The surface this nanobody covers on its target, a Nocardia type II toxin of the RelE/ParE family, is mostly helical, with a strand and an N-terminal loop alongside. It mixes hydrophobic and charged side chains.

Target sequence: MRDTTAAKLVQFVGRPLDELRDFPAEAKDEAGHHIYLAQLGDTPPGSKAMPDIGRGVREIRIAENDGWFRVLYIAELKGRVWVLHCFQKKSNQIPKTAKDMGIKRYKLAVDEAKEL

Starting nanobody: QVQLQESGGGLVQAGGSLRLTCALSERTSSIYFLGWFRQPPGKEREFVASLSWRRGITHYTDSVKGRFTISRDNAENTLYLQMNSLKTEDTAVYYCAASELWIVNTPEAYDYWGQGTQVTVSS

Predicted starting complex, target first:
């Protein structure tokens, strides 16, 4: 009936909600706000495209306190935002383990989306 | 902490209306979203509607758009769900919930829950 430009639903693939809740309070709050911007169809400020993980994958980038915090997500798949992995890193390069987790969960998200 | 209590459920004929009320025990600046979820018989809890605390921006699941309206009364710390043109498929236990995360529609992200109120829509 009405145009569906309203906020997208969000899906957590595997355990990224637990990973997000483990962020320090300030990082958790900022990461949540960036995810909300993505739900509105906006590109979170300072985020980076991550096509080697999957089509439409982006990395939310947060610097807080003693670390760099990251959220890997799919910006649009079946009308939803899909959160794949939340982690902390100590350098500019995404760790191999975090990249591998993102790829694994990207594939799971694509499979889950078929059921929608 | 924040306690939520739903009321206004009941038995209604298809095509009818109900207004659900959720009383919050206190105001808190840490809540970003208030929402309604429902659990139909034999199914998992599903998102119905949400409202952002500060901006009043609303979100609805597709099956209730145009029929349900979420609103709040700031002075009374009360959340409402006006349900019109009810269908038998709307039969469920309805839950009020509040989230301290910026996550709108995922039940796992909501921190506070009410006890639920039964809505039964008869044909």
């Amino acid at each position: 009936m009405r145009d569906t430009t309203a906020a997208k639903l969000v899906q957590f693939v595997g355990r990224p909600l637990d990973e997000l809740r483990d962020f320090p309070a300030e990082a958790k709050d900022e990461a949540g706000h960036h995810i909300y911007l993505a739900q509105l169809g906006d590109t979170p400020p300072g985020s980076k495209a991550m096509p080697d993980i999957g089509r439409g994958v982006r990395e939310i980038r947060i610097a807080e306190n003693d670390g760099w915090f990251r959220v890997l997500y799919i910006a649009e798949l079946k009308g939803r935002v899909w959160v794949l992995h939340c982690f902390q890193k100590k350098s500019n390069q995404i760790p191999k383990t975090a990249k591998d987790m993102g790829i694994k969960r990207y594939k799971l998200a694509v499979d889950e989306a078929k059921e929608l | 902490q924040v306690q939520l209590q739903e009321s206004g459920g009941g038995l209604v004929q298809a095509g009818g209306s109900l207004r659900l009320t959720c009383a919050l025990s206190e105001r808190t600046s840490s809540i970003y979203f208030l929402g309604w979820f429902r659990q139909p018989p034999g199914k998992e809890r599903e998102f119905v509607a949400s409202l952002s605390w500060r901006r009043g921006i609303t979100h609805y699941t597709d099956s209730v758009k145009g029929r349900f309206t979420i609103s709040r009364d700031n002075a009374e710390n009360t959340l409402y769900l006006q349900m019109n043109s009810l269908k038998t498929e709307d039969t469920a236990v309805y839950y009020c919930a509040a989230s301290e995360l910026w996550i709108v529609n995922t039940p796992e992200a909501y921190d506070y829950w009410g006890q639920g109120t039964q809505v039964t829509v008869s044909s």

Residues are numbered sequentially along each chain, not by an antibody scheme. Every structure and effect on binding described here is a model's prediction, and none has been measured. Each mutant is built on the running best, initially the starting nanobody, and compared with it.

## L101→Y + N105→D

In the binder's CDR3, L101 lies against target R21 and K28, while N105 touches target L9. Changing both is computed to be unfavorable. The model cannot place this mutant reliably, so it offers no contacts to show whether the bulky ring or the added charge is responsible.

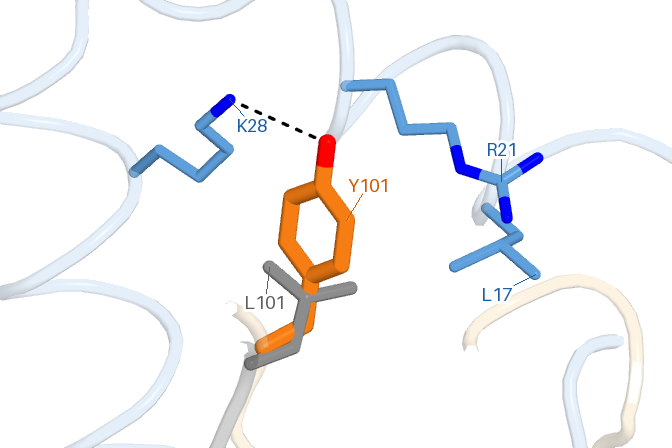
L101→Y near target L17, R21 and K28, with the old side chain gray, the new one orange and target residues blue, as in all close-ups. Each close-up shows one of several predicted models, with close polar atoms joined by dashes; the description keeps to bonds found in a majority of the models.

## I103→R + V104→G

CDR3 residue I103 sits among target V10, F12 and I35, and its neighbor V104 rests on target Y36. This pair is computed to be unfavorable, and the mutant's position is uncertain. Arginine would bring charge into a hydrophobic patch, while glycine removes a side chain and loosens the loop. Either could be costly.

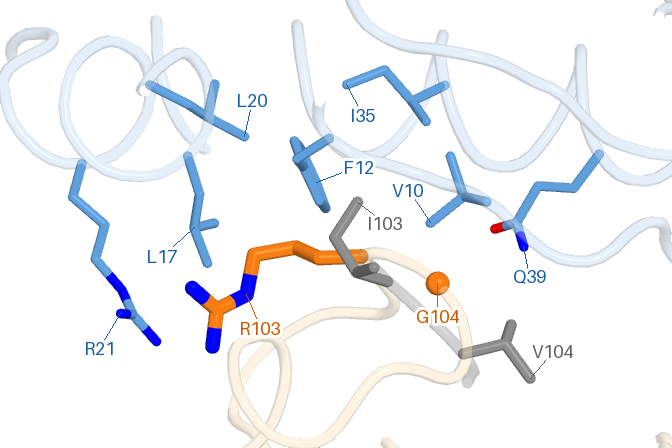
I103→R + V104→G, overlaid on the earlier design's pose, near target V10, F12 and I35.

## Y32→H + N105→H

Binder Y32, in CDR1, hydrogen-bonds to target D29, and N105 contacts target L9. Histidine at both positions is computed to be roughly neutral, and the running best stands. H32 keeps the bond to D29, and H105 stays against L9 while bonding to the target backbone at A7. Binder T58 and H59 also bond to target T5. Extra hydrogen bonds may yield little on an exposed loop, where they replace bonds to water.

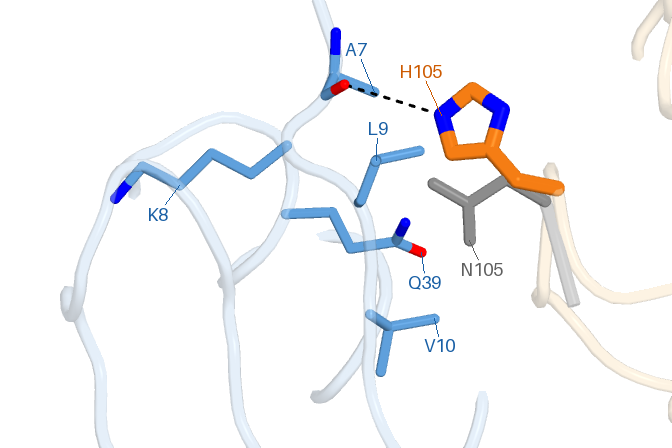
N105→H beside target A7, L9 and Q39.

## N105→S

Here N105, the binder's contact with target L9, is shortened on its own. The computed effect is negligible, and the change is not kept. Serine only grazes target K8, L9, V10 and Q39, while binder I57 gains contact with target Y36. The asparagine side chain seems to contribute little.

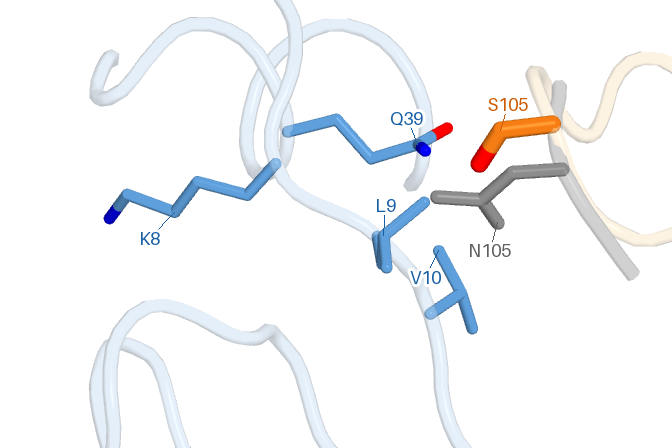
N105→S beside target K8, L9, V10 and Q39.

## N105→I + E108→Y

Two polar CDR3 residues become more hydrophobic: N105, next to target L9, and E108, whose backbone hydrogen-bonds to target R21. The result is computed to be unfavorable, with no dependable binding geometry. Removing an acid near R21 might hurt, as might a branched side chain at 105, but the two cannot be separated.

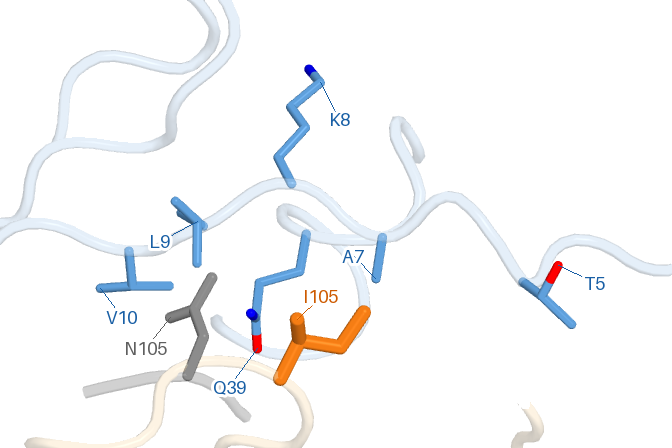
N105→I near target A7, L9 and Q39.

## W102→F

CDR3 residue W102 lies along a target helix, over G32, H33 and Y36. The smaller ring is computed to be favorable, and this mutant becomes the running best. F102 keeps the same partners. Elsewhere, binder I57 meets target Y36, H59 bonds to the backbone of target T5, and E108 touches target L17. Glycine leaves a shallow hollow on a helix, and phenylalanine may fit this one well enough to let the surrounding loops settle closer.

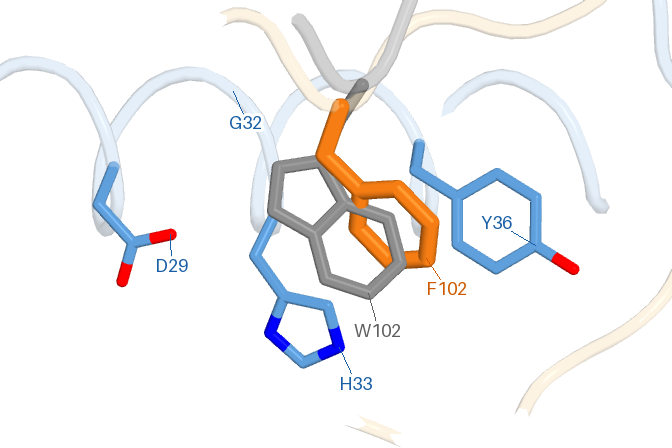
W102→F against target G32, H33 and Y36.

## E100→S

In the running best, CDR3 residue E100 forms a salt bridge with target K28. Serine is computed to be unfavorable and is dropped. It hardly reaches K28, and binder H59 loses its bond to target T5, although L101 gains contact with target R21. The likely cost is the missing charge pair, which a short, neutral side chain cannot supply.

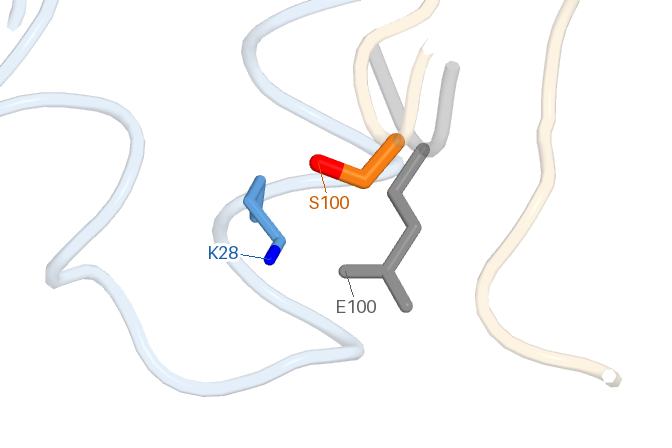
E100→S opposite target K28.

## Y32→I + I103→L

Binder Y32 now leans on target D29, while I103 contacts target V10, F12 and I35. Together these changes are computed to be favorable, and both enter the running best. I32 still touches D29, and L103 keeps F12 and I35 but leaves V10. Binder L101 gains target R21, and the H59 bond to target T5 disappears. Leucine's different branching may suit the hydrophobic patch, though the contacts show no clear gain and neither change can be credited alone.

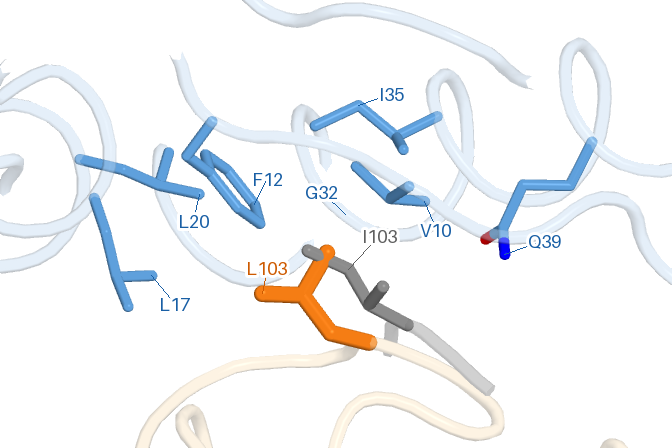
I103→L near target V10, F12, L20 and I35.

## R54→N + E100→V

R54, in the binder's CDR2, rests against target D29, and E100 pairs with target K28. Removing both charges is computed to be unfavorable. N54 and V100 only brush their former partners, and a new bond from binder H59 to the backbone of target A7 does not compensate. Given the earlier serine result, the lost K28 salt bridge could be explanation enough, leaving the role of R54 open.

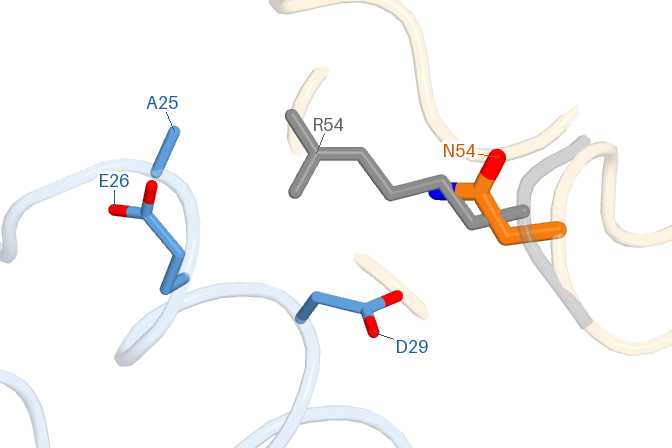
R54→N near target A25, E26 and D29.

## T106→V

In the running best, CDR3 residue T106 makes only glancing contact with target V10 and F12. Swapping its hydroxyl for a methyl group is computed to be strongly favorable, and the change is carried forward. V106 sits against F12, and binder L103 now reaches target L20, while N105 gives up hydrogen bonds to target A7 and Q39. Valine is nearly the same shape as threonine, so the gain probably comes from presenting a wholly nonpolar surface to a hydrophobic patch.

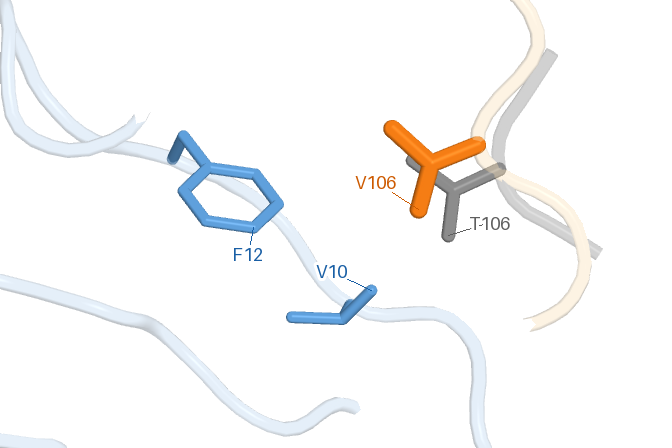
T106→V beside target V10 and F12.

## E100→S with V106 in place

Binder E100 still pairs with target K28 when serine is tried in this newer background. This time the change is computed to be strongly unfavorable. S100 again makes only marginal contact with the lysine, and no other contacts change. Better hydrophobic packing nearby evidently does not make the salt bridge dispensable.

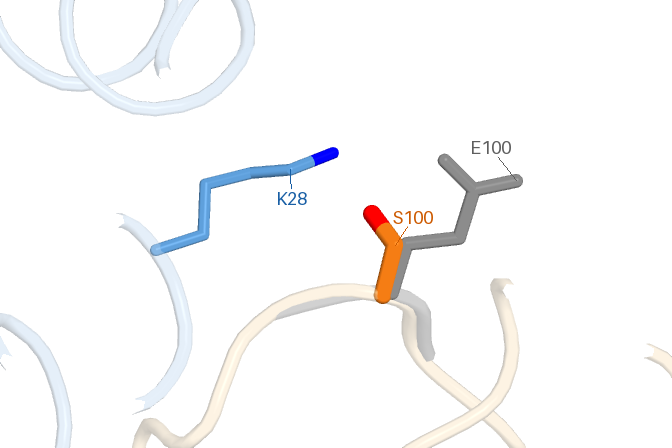
E100→S facing target K28.

## L101→I

Binder L101 now spans target L20, R21 and K28. Its isomer is computed to be highly unfavorable. I101 retains L20 and R21 but loses K28, and binder L103 slips off L20, although N105 regains its bond to target Q39. Isoleucine branches closer to the backbone, which may shorten its reach and disturb its neighbor. The same kind of swap can play out very differently at nearby positions.

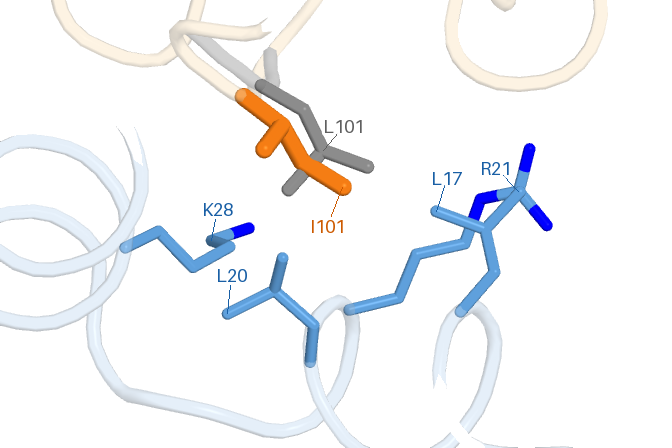
L101→I among target L17, L20, R21 and K28.

## R55→A

CDR2 residue R55 forms salt bridges with target D29 and E30, and both hydrogen-bonds to and lies against target H33. Trimming it to alanine is computed to be strongly unfavorable, and the model no longer finds a trustworthy arrangement for the complex. A methyl group can replace none of these interactions, which suggests that the arginine anchors CDR2 to the acidic patch.

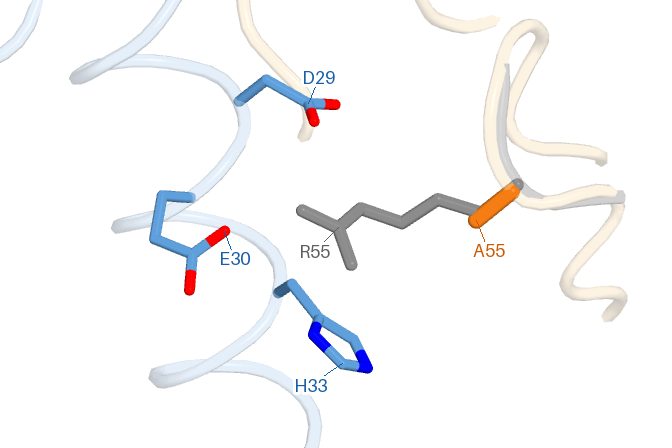
R55→A, overlaid on the earlier design's pose, near target D29, E30 and H33.

## R55→K + F102→L

Binder R55 engages target D29, E30 and H33, while F102 covers target G32, H33 and Y36. Although charge and hydrophobicity are preserved, the combination is computed to be very unfavorable, and its placement is unreliable. Lysine lacks arginine's broad hydrogen-bonding head, and leucine lacks a flat ring. Either loss, or both, may be responsible.

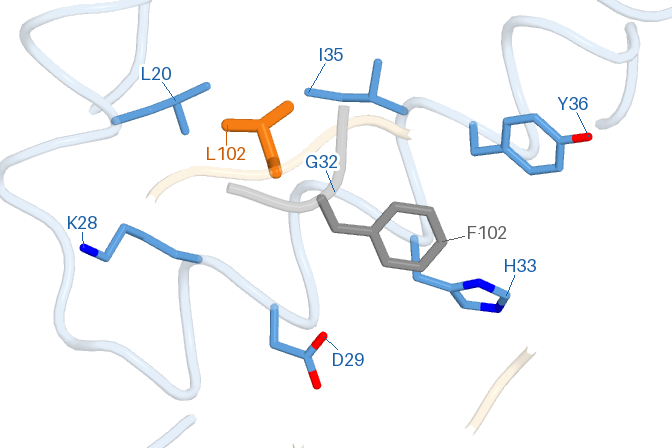
F102→L near target G32, H33 and Y36.

## F102→R

The binder's phenylalanine over target G32, H33 and Y36 is now changed alone. Arginine here is computed to be strongly unfavorable, with no well-defined complex. Target D29 is nearby, but a possible charge pair apparently cannot make up for putting a flexible, charged chain where a compact ring fits.

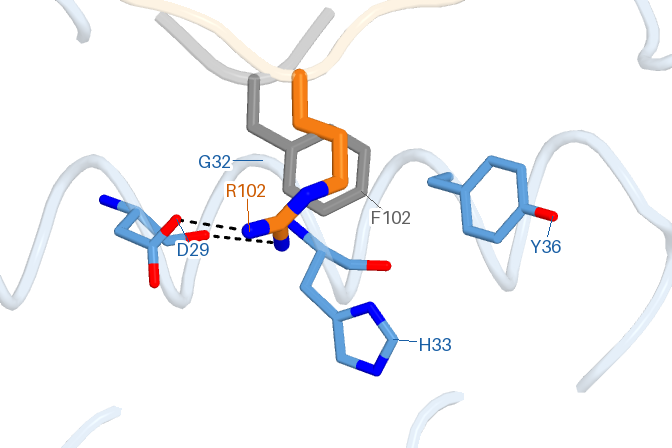
F102→R near target D29, G32, H33 and Y36.

## R54→H + R55→N

Both CDR2 arginines are replaced: R54, which touches target D29, and R55, which engages target D29, E30 and H33. The computed effect is highly unfavorable. Neither new residue keeps a consistent hold on the target, and the nanobody repositions. Binder I32, I57 and H59 lose target D29, Y36 and A7, respectively, while V106 picks up target V10. This fits an anchoring role for R55, though R54 may contribute too.

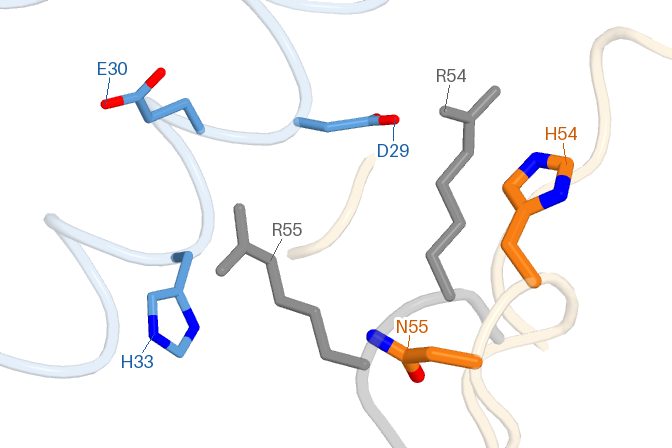
R54→H + R55→N near target D29, E30 and H33.

## L101→Y

Tyrosine, earlier paired with N105→D, is now the only change, replacing the binder leucine that touches target L20, R21 and K28. It is computed to be strongly unfavorable. Y101 hydrogen-bonds to R21 but loses L20 and K28, and the nanobody sits differently. CDR1 gains contacts with target A25, D29 and G32, while binder R55 loses target H33 and I57 loses target Y36. The ring seems too bulky for a site that suits leucine's shape.

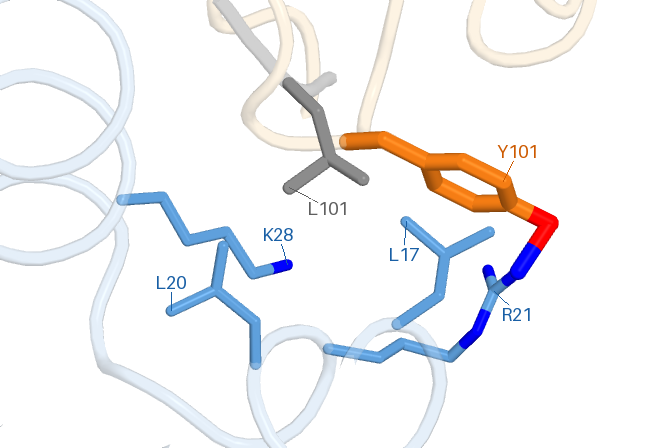
L101→Y among target L17, L20, R21 and K28.

## W53→L + T58→A

In CDR2, W53 has no lasting contact with the target, and T58 only skims target Y36. Shrinking both is computed to be favorable, making this mutant the running best. L53 remains off the target and A58 still just grazes Y36, so the contacts do not explain the gain. An indirect effect on the loop that carries R55 is possible.

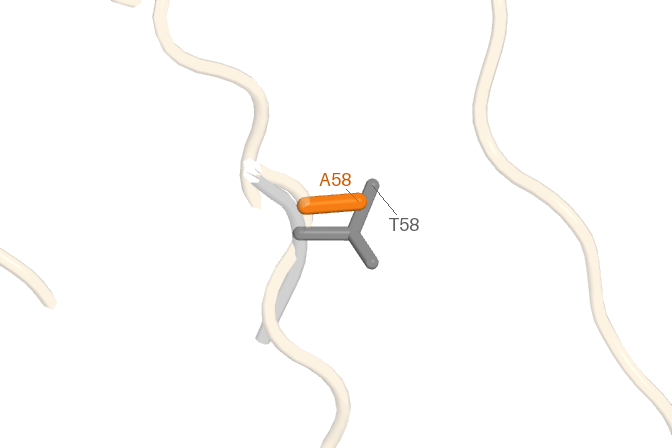
T58→A, with no target residue close enough to be drawn.

## What the target favors

The best design overall carries Y32→I + W53→L + T58→A + W102→F + I103→L + T106→V. It is computed to be far more favorable than the start, with a confidently predicted interface.

Final nanobody: QVQLQESGGGLVQAGGSLRLTCALSERTSSIIFLGWFRQPPGKEREFVASLSLRRGIAHYTDSVKGRFTISRDNAENTLYLQMNSLKTEDTAVYYCAASELFLVNVPEAYDYWGQGTQVTVSS

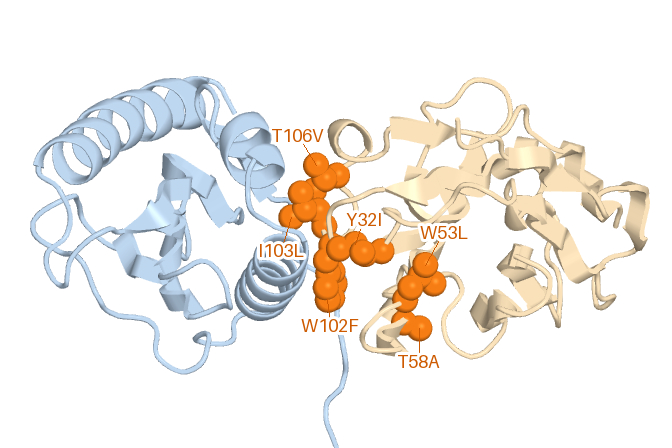
The final complex, with the target pale blue, the binder pale orange and side chains that differ from the start as orange spheres.

The predictions favor a closely fitted hydrophobic CDR3. Binder position 101 prefers leucine against target L20, R21 and K28, and 102 prefers phenylalanine over target G32, H33 and Y36. Leucine at 103 and valine at 106 cover the patch formed by target F12, L20 and I35, with V104 against Y36. Of these, valine at 106 gives the largest predicted gain from a single change.

Around this core, the predictions favor complementary charges: binder R55 for target D29 and E30, and binder E100 for target K28. Binder D111 also pairs with target R21, though it is never varied. Positions 32 and 105 appear more tolerant, and extra hydrogen bonds to the target's N-terminal loop bring no evident benefit.

The changes to avoid, by these predictions, are removing R55 or E100, putting charge into the hydrophobic core, and replacing L101 with either a larger ring or its own isomer.